The surface the binder covers on this bacterial nucleotidyltransferase is mostly helical, with greasy and aromatic side chains broken up by acids and a few bases. What this notebook follows is a predicted shift in binding, never a measured one, and the structures are computed too.

Target sequence, nucleotidyltransferase: MPLDLSSLHKALAALKELAEKAENDAVMGQLDETLRKGIRAGVILYFEFTYELCWKLLKCWLEANQAKGMMLGITHKELFRLGAEHGLIDDPERWWFFHECRNRTSHTYNLEIAEEVYDAAIEFIPYAETLYAGLEQRNS

Binder sequence at the start, a 78-residue minibinder: QSAKAVIKAAKKLLKSKDPSKKDLVFEFQRVARALKASFDSDDDDDFDDDDDDDDDDFDDELLDVLNRVKDKLIKMLS

Backbone model:
């Protein structure tokens, strides 16, 4: 049964586009500090949303392709290991790291933590692309 | 503010002539917070709320508006 990947596709595209600007020193160098911080916060927020769509769609796919009841009460760590077993993700430990970064975003009180989450958001993009492509392939 | 109020304000900015970068960043963040709230059902109230379903507030319109504000901001950055 095909999954609806349209929201993930849109979110991932938006994350990539904003990240391209945020990673462009010439563009960012023309902005005052408030605007630079706002754009980087935007990358973090698109990461949060894209990450949520990724794990929820992975879970939906696995529920359709596993024995009944196996997915009940599954932790995020177990979800990522199972996703890797099916070839949908490559590095479940790094997906756990992204999970931890997402959980820290609503309680970021330290500039260094915000920078770590921003860097994680940039790193996340190819992981999300791999998952999207894997899910898309399985939608026949 | 409600998701409808956030969407309405963002659409008004998108139709305005000559929005500033600061206005676009402000509305972008406002829409993003509303979208995050729509899929994050955790509530910091001490009182019992029994509507904690983790997938019922996903809103394609909030995402669409967010992307449209982002597009306008990106265009102004080039």

On the target, L18, L31, L35, I39, L45, Y46, F49 and L53 supplied most of the greasy area. E17, E48 and E52 added negative charge, and K21 and R102 positive charge. The binder met this surface with its helices 2 and 3. From helix 2, V25 lay against target L35 and G38, F28 against L18, G42 and Y46, and F39 against F49 and E52, while K36 formed a salt bridge with E48. From helix 3, K70 formed a salt bridge with E17, I74 sat over E17, L18 and K21, and L77 reached V27, L31 and I39. This design was the first parent.

The first round took K70H, in the middle of helix 3. Introducing K70H into the binder was predicted to increase its affinity for the target, and the edit was carried forward. Lysine 70 had touched target A14 and Y46 and paired with E17 through a salt bridge. Histidine kept both neighbors and hydrogen-bonded to E17 and Y46 instead. A polar ring that serves both partners may suit this spot better than a plain positive charge, but the pose also shifted, and binder N67 lost its hydrogen bond to Y46.

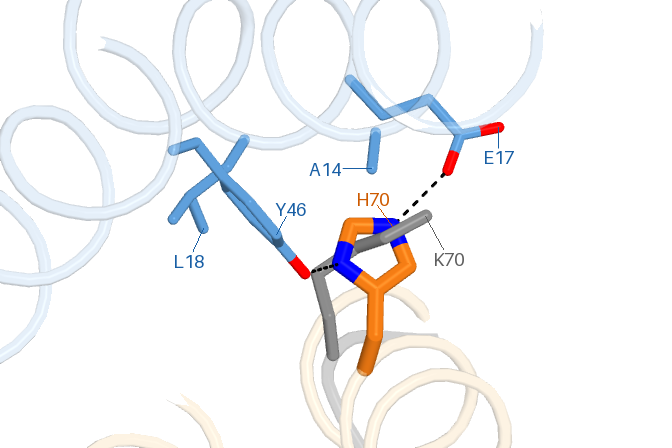
K70H in close-up, with the old side chain gray, the new one orange and target residues A14, E17, L18 and Y46 blue. Only one of the repeated predictions is pictured each time, with dashes for its possible hydrogen bonds; some don't hold up in repeat predictions, and the text doesn't count them.

Next came L77F, near the end of helix 3. Swap in L77F and the binder ends up, by prediction, a far weaker one, so the K70H design stayed the parent. Leucine 77 had touched target K21, V27, L31 and I39, and phenylalanine touched the same four. The contacts therefore don't account for the drop; the larger, flat ring may simply fit less comfortably among them.

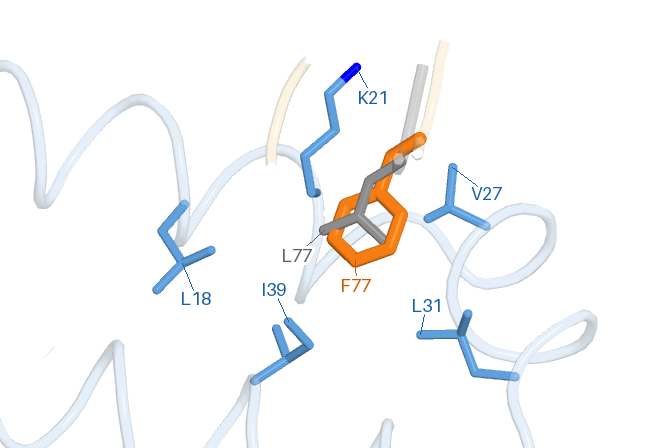
L77F in close-up, beside target residues L18, K21, V27, L31 and I39.

The following round joined two edits, F47R/L77F, the first in the loop after helix 2. For the binder carrying the pair, the association with the target was predicted to be strongly disfavored relative to the parent, which stayed in place. F47 had made only slight contact with target K59, and R47 settled on nothing. F77 again covered K21, V27, L31 and I39. Since L77F alone had already brought a large predicted loss, this round says little about F47R.

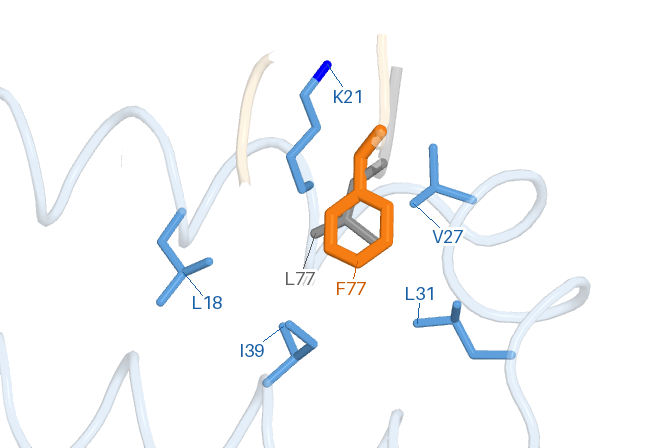
L77F from the double edit, with target residues L18, K21, V27, L31 and I39.

S78L changed the last residue of the chain. It was evaluated for its effect on binding to the target, and the predicted call was unfavorable, so the parent was kept. Serine 78 had hydrogen-bonded to target K21, whereas leucine only grazed K21 and Q30. The likely reason is that a greasy side chain can't replace that polar contact.

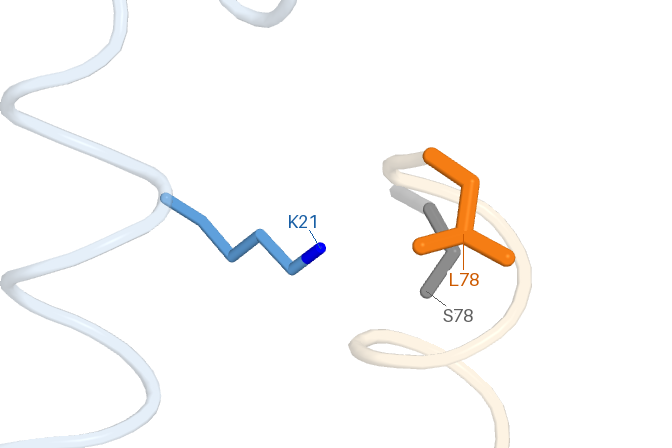
S78L in close-up, with target residue K21.

K36Y/L77E then paired a change in the middle of helix 2 with one near the end of helix 3. Introducing both was predicted to decrease the binder's affinity for the target by a large margin, and the parent stood. K36 had held its salt bridge to target E48, with R102 nearby as a like charge, and L77 had sat in its greasy patch. The model gave no trustworthy placement for the double variant, so its new contacts can't be read. An acid among V27, L31 and I39 is a plausible problem, but this round alone can't separate the two edits.

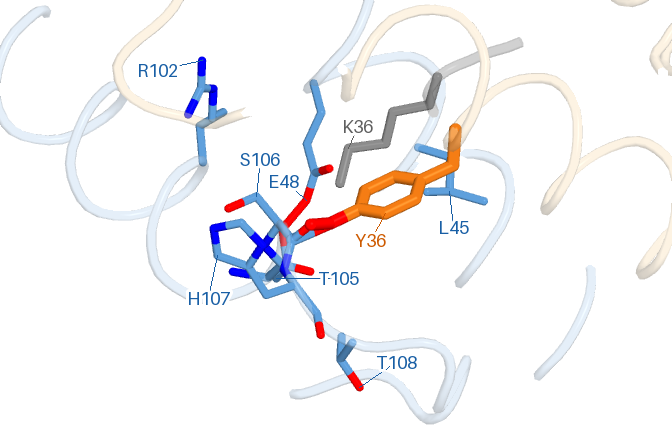
K36Y from the double edit, with target residues L45, E48, R102, T105, S106, H107 and T108.

L73I sat on helix 3, at the rim of the contact area. Swap in L73I and the binder ends up binding about as well as the parent, according to the prediction, and the parent was retained. Leucine 73 had only brushed target L18; isoleucine brushed L18 and I39. A swap between two greasy side chains of equal size, in so light a contact, gives little reason to expect a change.

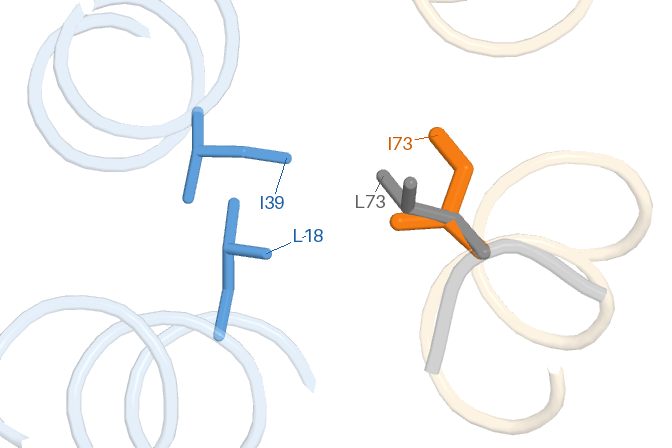
L73I in close-up, with target residues L18 and I39.

F28L/L35E changed two helix 2 positions at once. For this binder, the association with the target was predicted to be roughly on par with the parent, which was kept. F28 had touched target L18, G42 and Y46; leucine kept only Y46. L35 had lain against F49, and glutamate made no lasting contact. Binder Q29 gained a contact with target L45, which may have offset some of the loss, though the pair can't be split into separate effects.

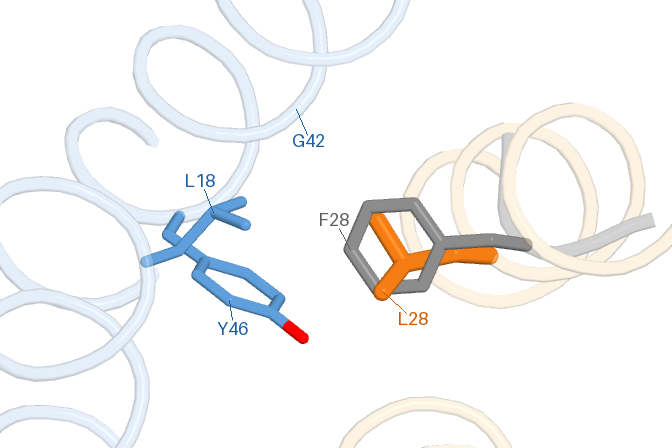
F28L from the double edit, with target residues L18, G42 and Y46.

L77K returned to the end of helix 3. It was evaluated for its effect on binding to the target, and the predicted call was strongly unfavorable, leaving the parent unchanged. Leucine's contacts with target K21, V27, L31 and I39 were known, but the model couldn't place the lysine variant with confidence. A likely reason is charge: lysine brings a positive group to a mainly greasy patch that already holds the positive K21.

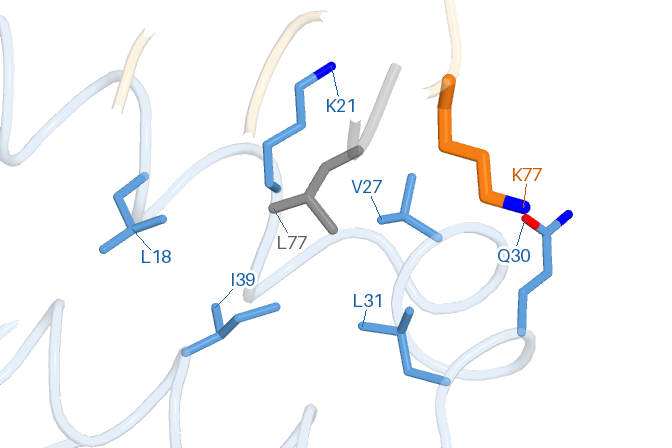
L77K laid onto the earlier design's pose, near target residues L18, K21, V27, Q30, L31 and I39.

K36Y was then tried by itself on helix 2. Introducing it was predicted to leave the binder's affinity for the target about unchanged, and the parent remained. The salt bridge to target E48 was gone, but tyrosine touched E48, F49, E52 and R102 and hydrogen-bonded to R102. Those contacts may make up for the lost charge pair. The result also suggests that L77E, alone or in combination, lay behind the earlier large loss.

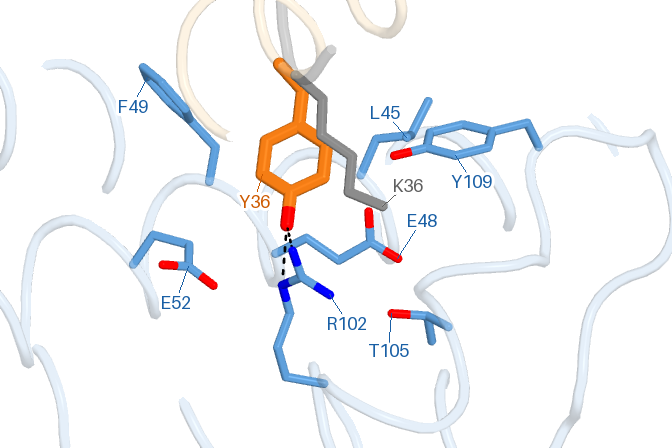
K36Y in close-up, with target residues L45, E48, F49, E52, R102, T105 and Y109.

V25M sat near the start of helix 2. Swap in V25M and the binder ends up predicted to bind much like the parent, which was kept. Valine had touched target L35 and G38; methionine held both and added I39. Both side chains are greasy, so the character of the contact hardly changed, and the extra reach brought no clear gain.

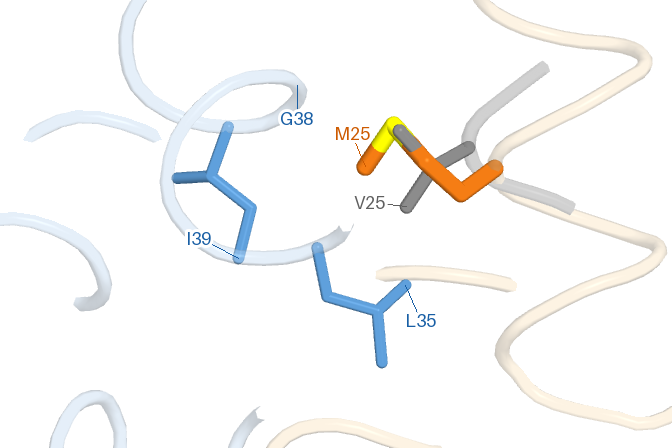
V25M in close-up, with target residues L35, G38 and I39.

K22R/V25Y changed two nearby helix 2 positions. For the binder carrying both, the association with the target was predicted to be strongly disfavored relative to the parent, so neither edit was kept. K22 had lain against target L35, but R22 held no lasting contact. V25 had covered L35 and G38, while Y25 kept only G38. Losing L35 from both positions fits the drop, though the blame can't be divided between them.

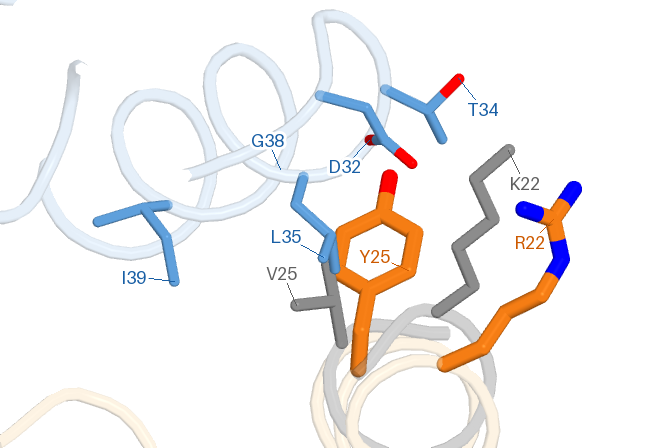
K22R and V25Y in close-up, with target residues D32, T34, L35, G38 and I39.

N67F lay on helix 3, one turn before H70. It was evaluated for its effect on binding to the target, and the predicted call was favorable; the edit joined K70H in the new parent. Asparagine 67 had made no lasting contact. Phenylalanine lay against target K10 and A14, so an idle polar position became a greasy contact, which probably helped. The pose shifted as well, so the contact may not be the whole story.

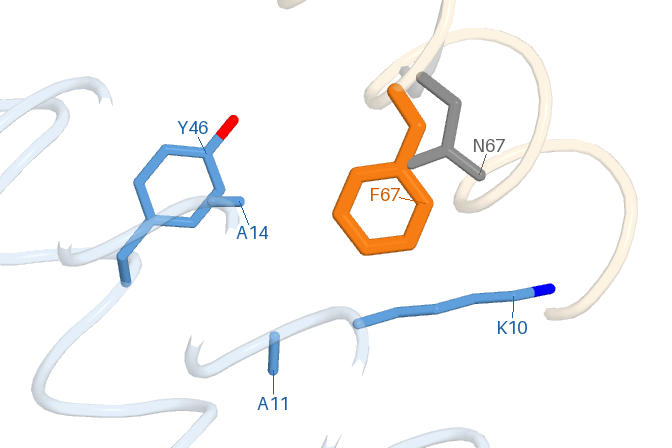
N67F in close-up, with target residues K10, A11, A14 and Y46.

K36L came back to the middle of helix 2. Introducing it was predicted to leave affinity for the target about the same, and the parent stayed. Lysine had bridged to target E48 and hydrogen-bonded to the backbone of T105. Leucine gave up both and rested on E48 and F49. The pose moved, with contacts gained and lost elsewhere, including a salt bridge gained between binder K22 and target D32. Those changes may have balanced out.

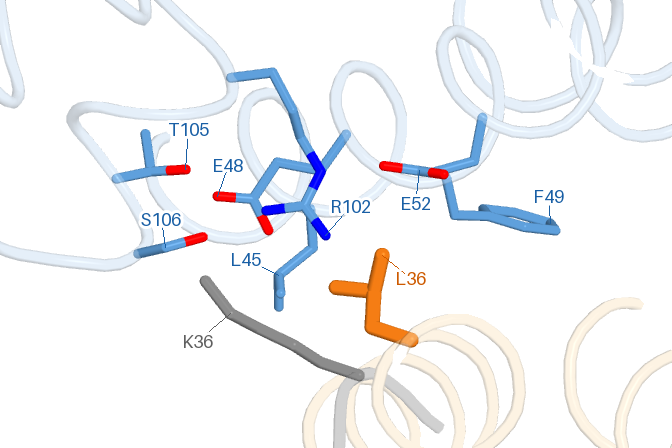
K36L in close-up, with target residues L45, E48, F49, E52, R102, T105 and S106.

K22H/F28I was another helix 2 pair. Swap in K22H/F28I and the binder ends up a stronger one by prediction, and both edits were carried forward. K22 had scarcely met target L35; histidine touched T34 and L35 and hydrogen-bonded to D32. F28 had covered L18, G42 and Y46; isoleucine kept only Y46. The new polar contact with D32 is a reasonable source of the gain, but the pose shifted and the two edits were never tested apart.

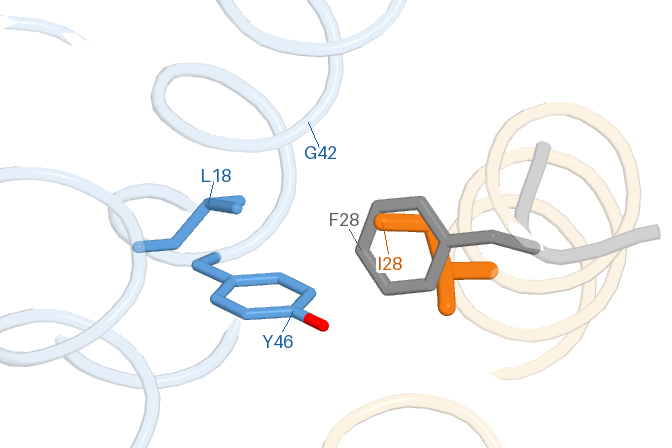
F28I from the double edit, with target residues L18, G42 and Y46.

D42Y fell at the far end of helix 2. For the binder carrying it, the association with the target was predicted to be about on par with the parent, which was kept. Neither aspartate nor tyrosine made a lasting contact with the target, which fits the flat result.

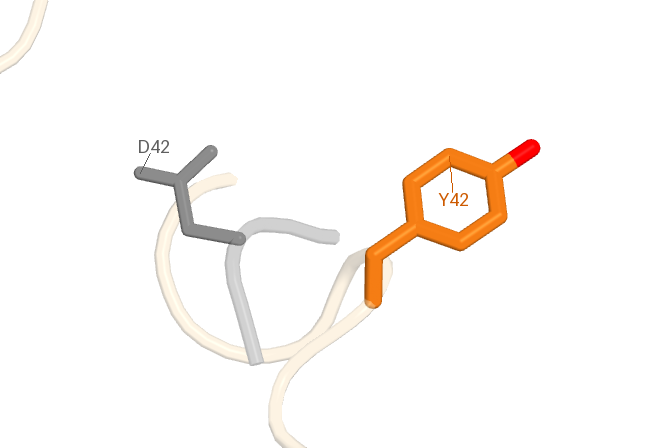
D42Y with the old binder laid onto the new pose; no target residue is close enough to be drawn.

K21A/D48G joined a position at the start of helix 2 to one in the loop after it. The pair was evaluated for its effect on binding to the target, and the predicted call was close to neutral, so the parent stood. Binder K21 had lain against target L35, and the smaller alanine still did. Position 48 touched nothing lasting before or after. With the one contact preserved, little change is unsurprising.

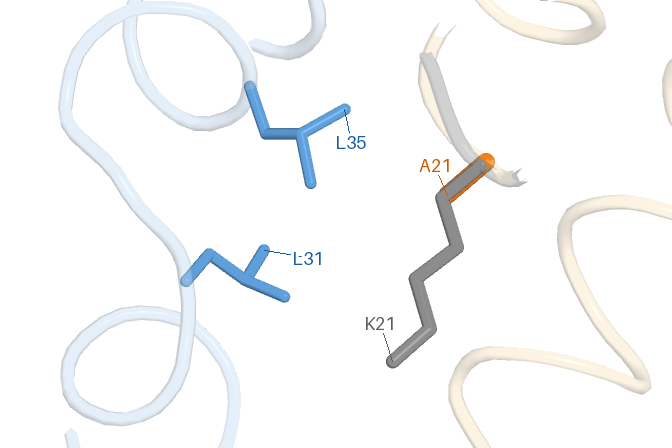
K21A from the double edit, with target residues L31 and L35.

D56R reversed a charge at the start of helix 3. Introducing it was predicted to leave affinity for the target about unchanged, and the parent was retained. Neither side chain made a lasting contact with the target, so even a full change of charge had little to act on nearby.

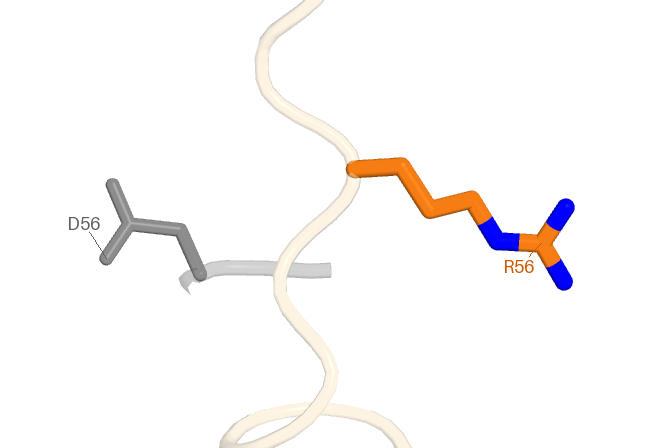
D56R with the old binder laid onto the new pose; no target residue is close enough to be drawn.

V25L/F39M exchanged greasy side chains at two helix 2 positions. Swap in both and the binder ends up, by prediction, binding about like the parent, which was kept. V25 had touched target L35 and G38; leucine added I39. M39 kept F39's contacts with F49, E52 and L53. Greasy character was preserved at both sites, which may explain the small effect.

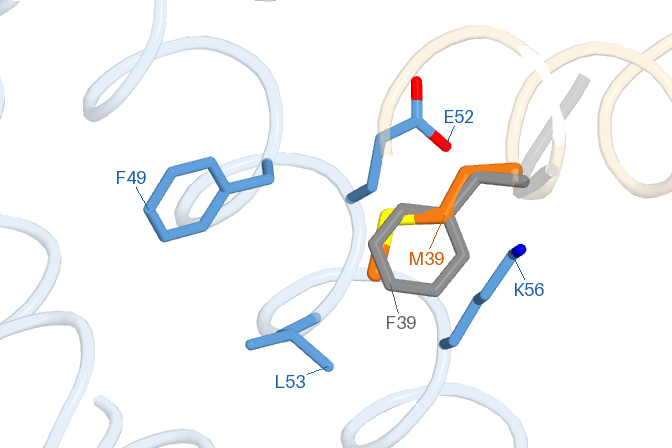
F39M from the double edit, with target residues F49, E52, L53 and K56.

I74M was made on helix 3, one turn before L77. For the binder carrying it, the association with the target was predicted to be about on par with the parent, which stayed. Isoleucine and methionine both touched target E17, L18 and K21. One greasy side chain replaced another over the same neighbors, in line with the result.

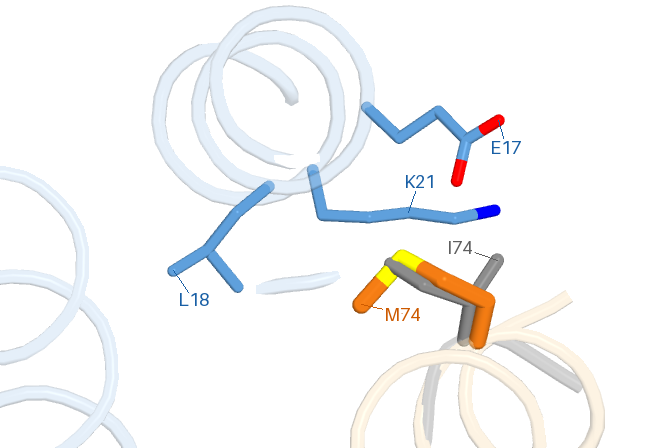
I74M in close-up, with target residues E17, L18 and K21.

That was the last round. The best design overall carries K70H, N67F, K22H and F28I, and its binding is predicted to be far better than that of the starting design.

Final binder sequence: QSAKAVIKAAKKLLKSKDPSKHDLVFEIQRVARALKASFDSDDDDDFDDDDDDDDDDFDDELLDVLFRVHDKLIKMLS

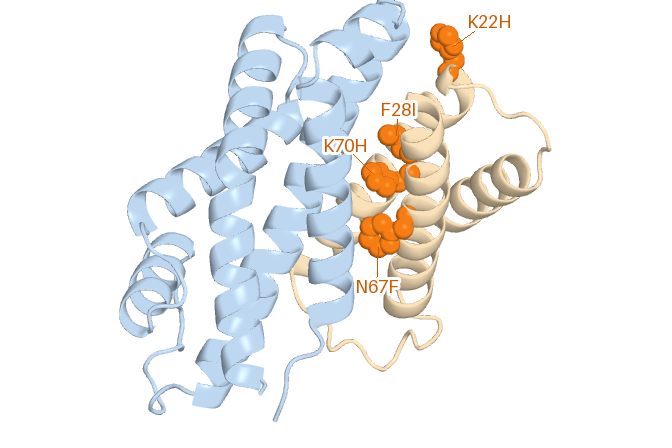
The whole final complex, with the target pale blue, the binder pale orange and the side chains that differ from the start shown as orange spheres.

What this target wants, as far as the predictions go, is a binder that matches its greasy patches closely and places polar groups beside its acids. The clearest demand is at binder position 77, over target K21, L31 and I39, where leucine is favored. Phenylalanine and lysine each brought a large predicted loss, as did glutamate alongside K36Y, so bulk and charge are best avoided there.

At position 25, over L35 and G38, the predictions favor a flexible or compact greasy side chain: valine and methionine were about equal, and leucine did no clear harm alongside F39M. Tyrosine is a risk, though it was tried only with K22R. Position 74 accepts isoleucine or methionine over E17, L18 and K21, and position 39 seems to accept phenylalanine or methionine against F49, E52 and L53.

Among the polar positions, histidine is favored over lysine at 70, where it can hydrogen-bond to E17 and Y46. Histidine at 22 met D32 and came with a gain, but only together with isoleucine at 28, so that credit stays shared. The end-of-chain serine at 78 is worth keeping for its link to K21, since leucine there was predicted to be worse. Position 36 is forgiving: lysine, tyrosine and leucine came out about equal through different contacts near E48.

Phenylalanine at 67 shows the value of turning an idle position toward the target, here onto K10 and A14. Edits that stayed out of reach, at 42 and 56, changed little. The predictions favor spending effort where a side chain can touch the target, and protecting leucine 77 while doing so.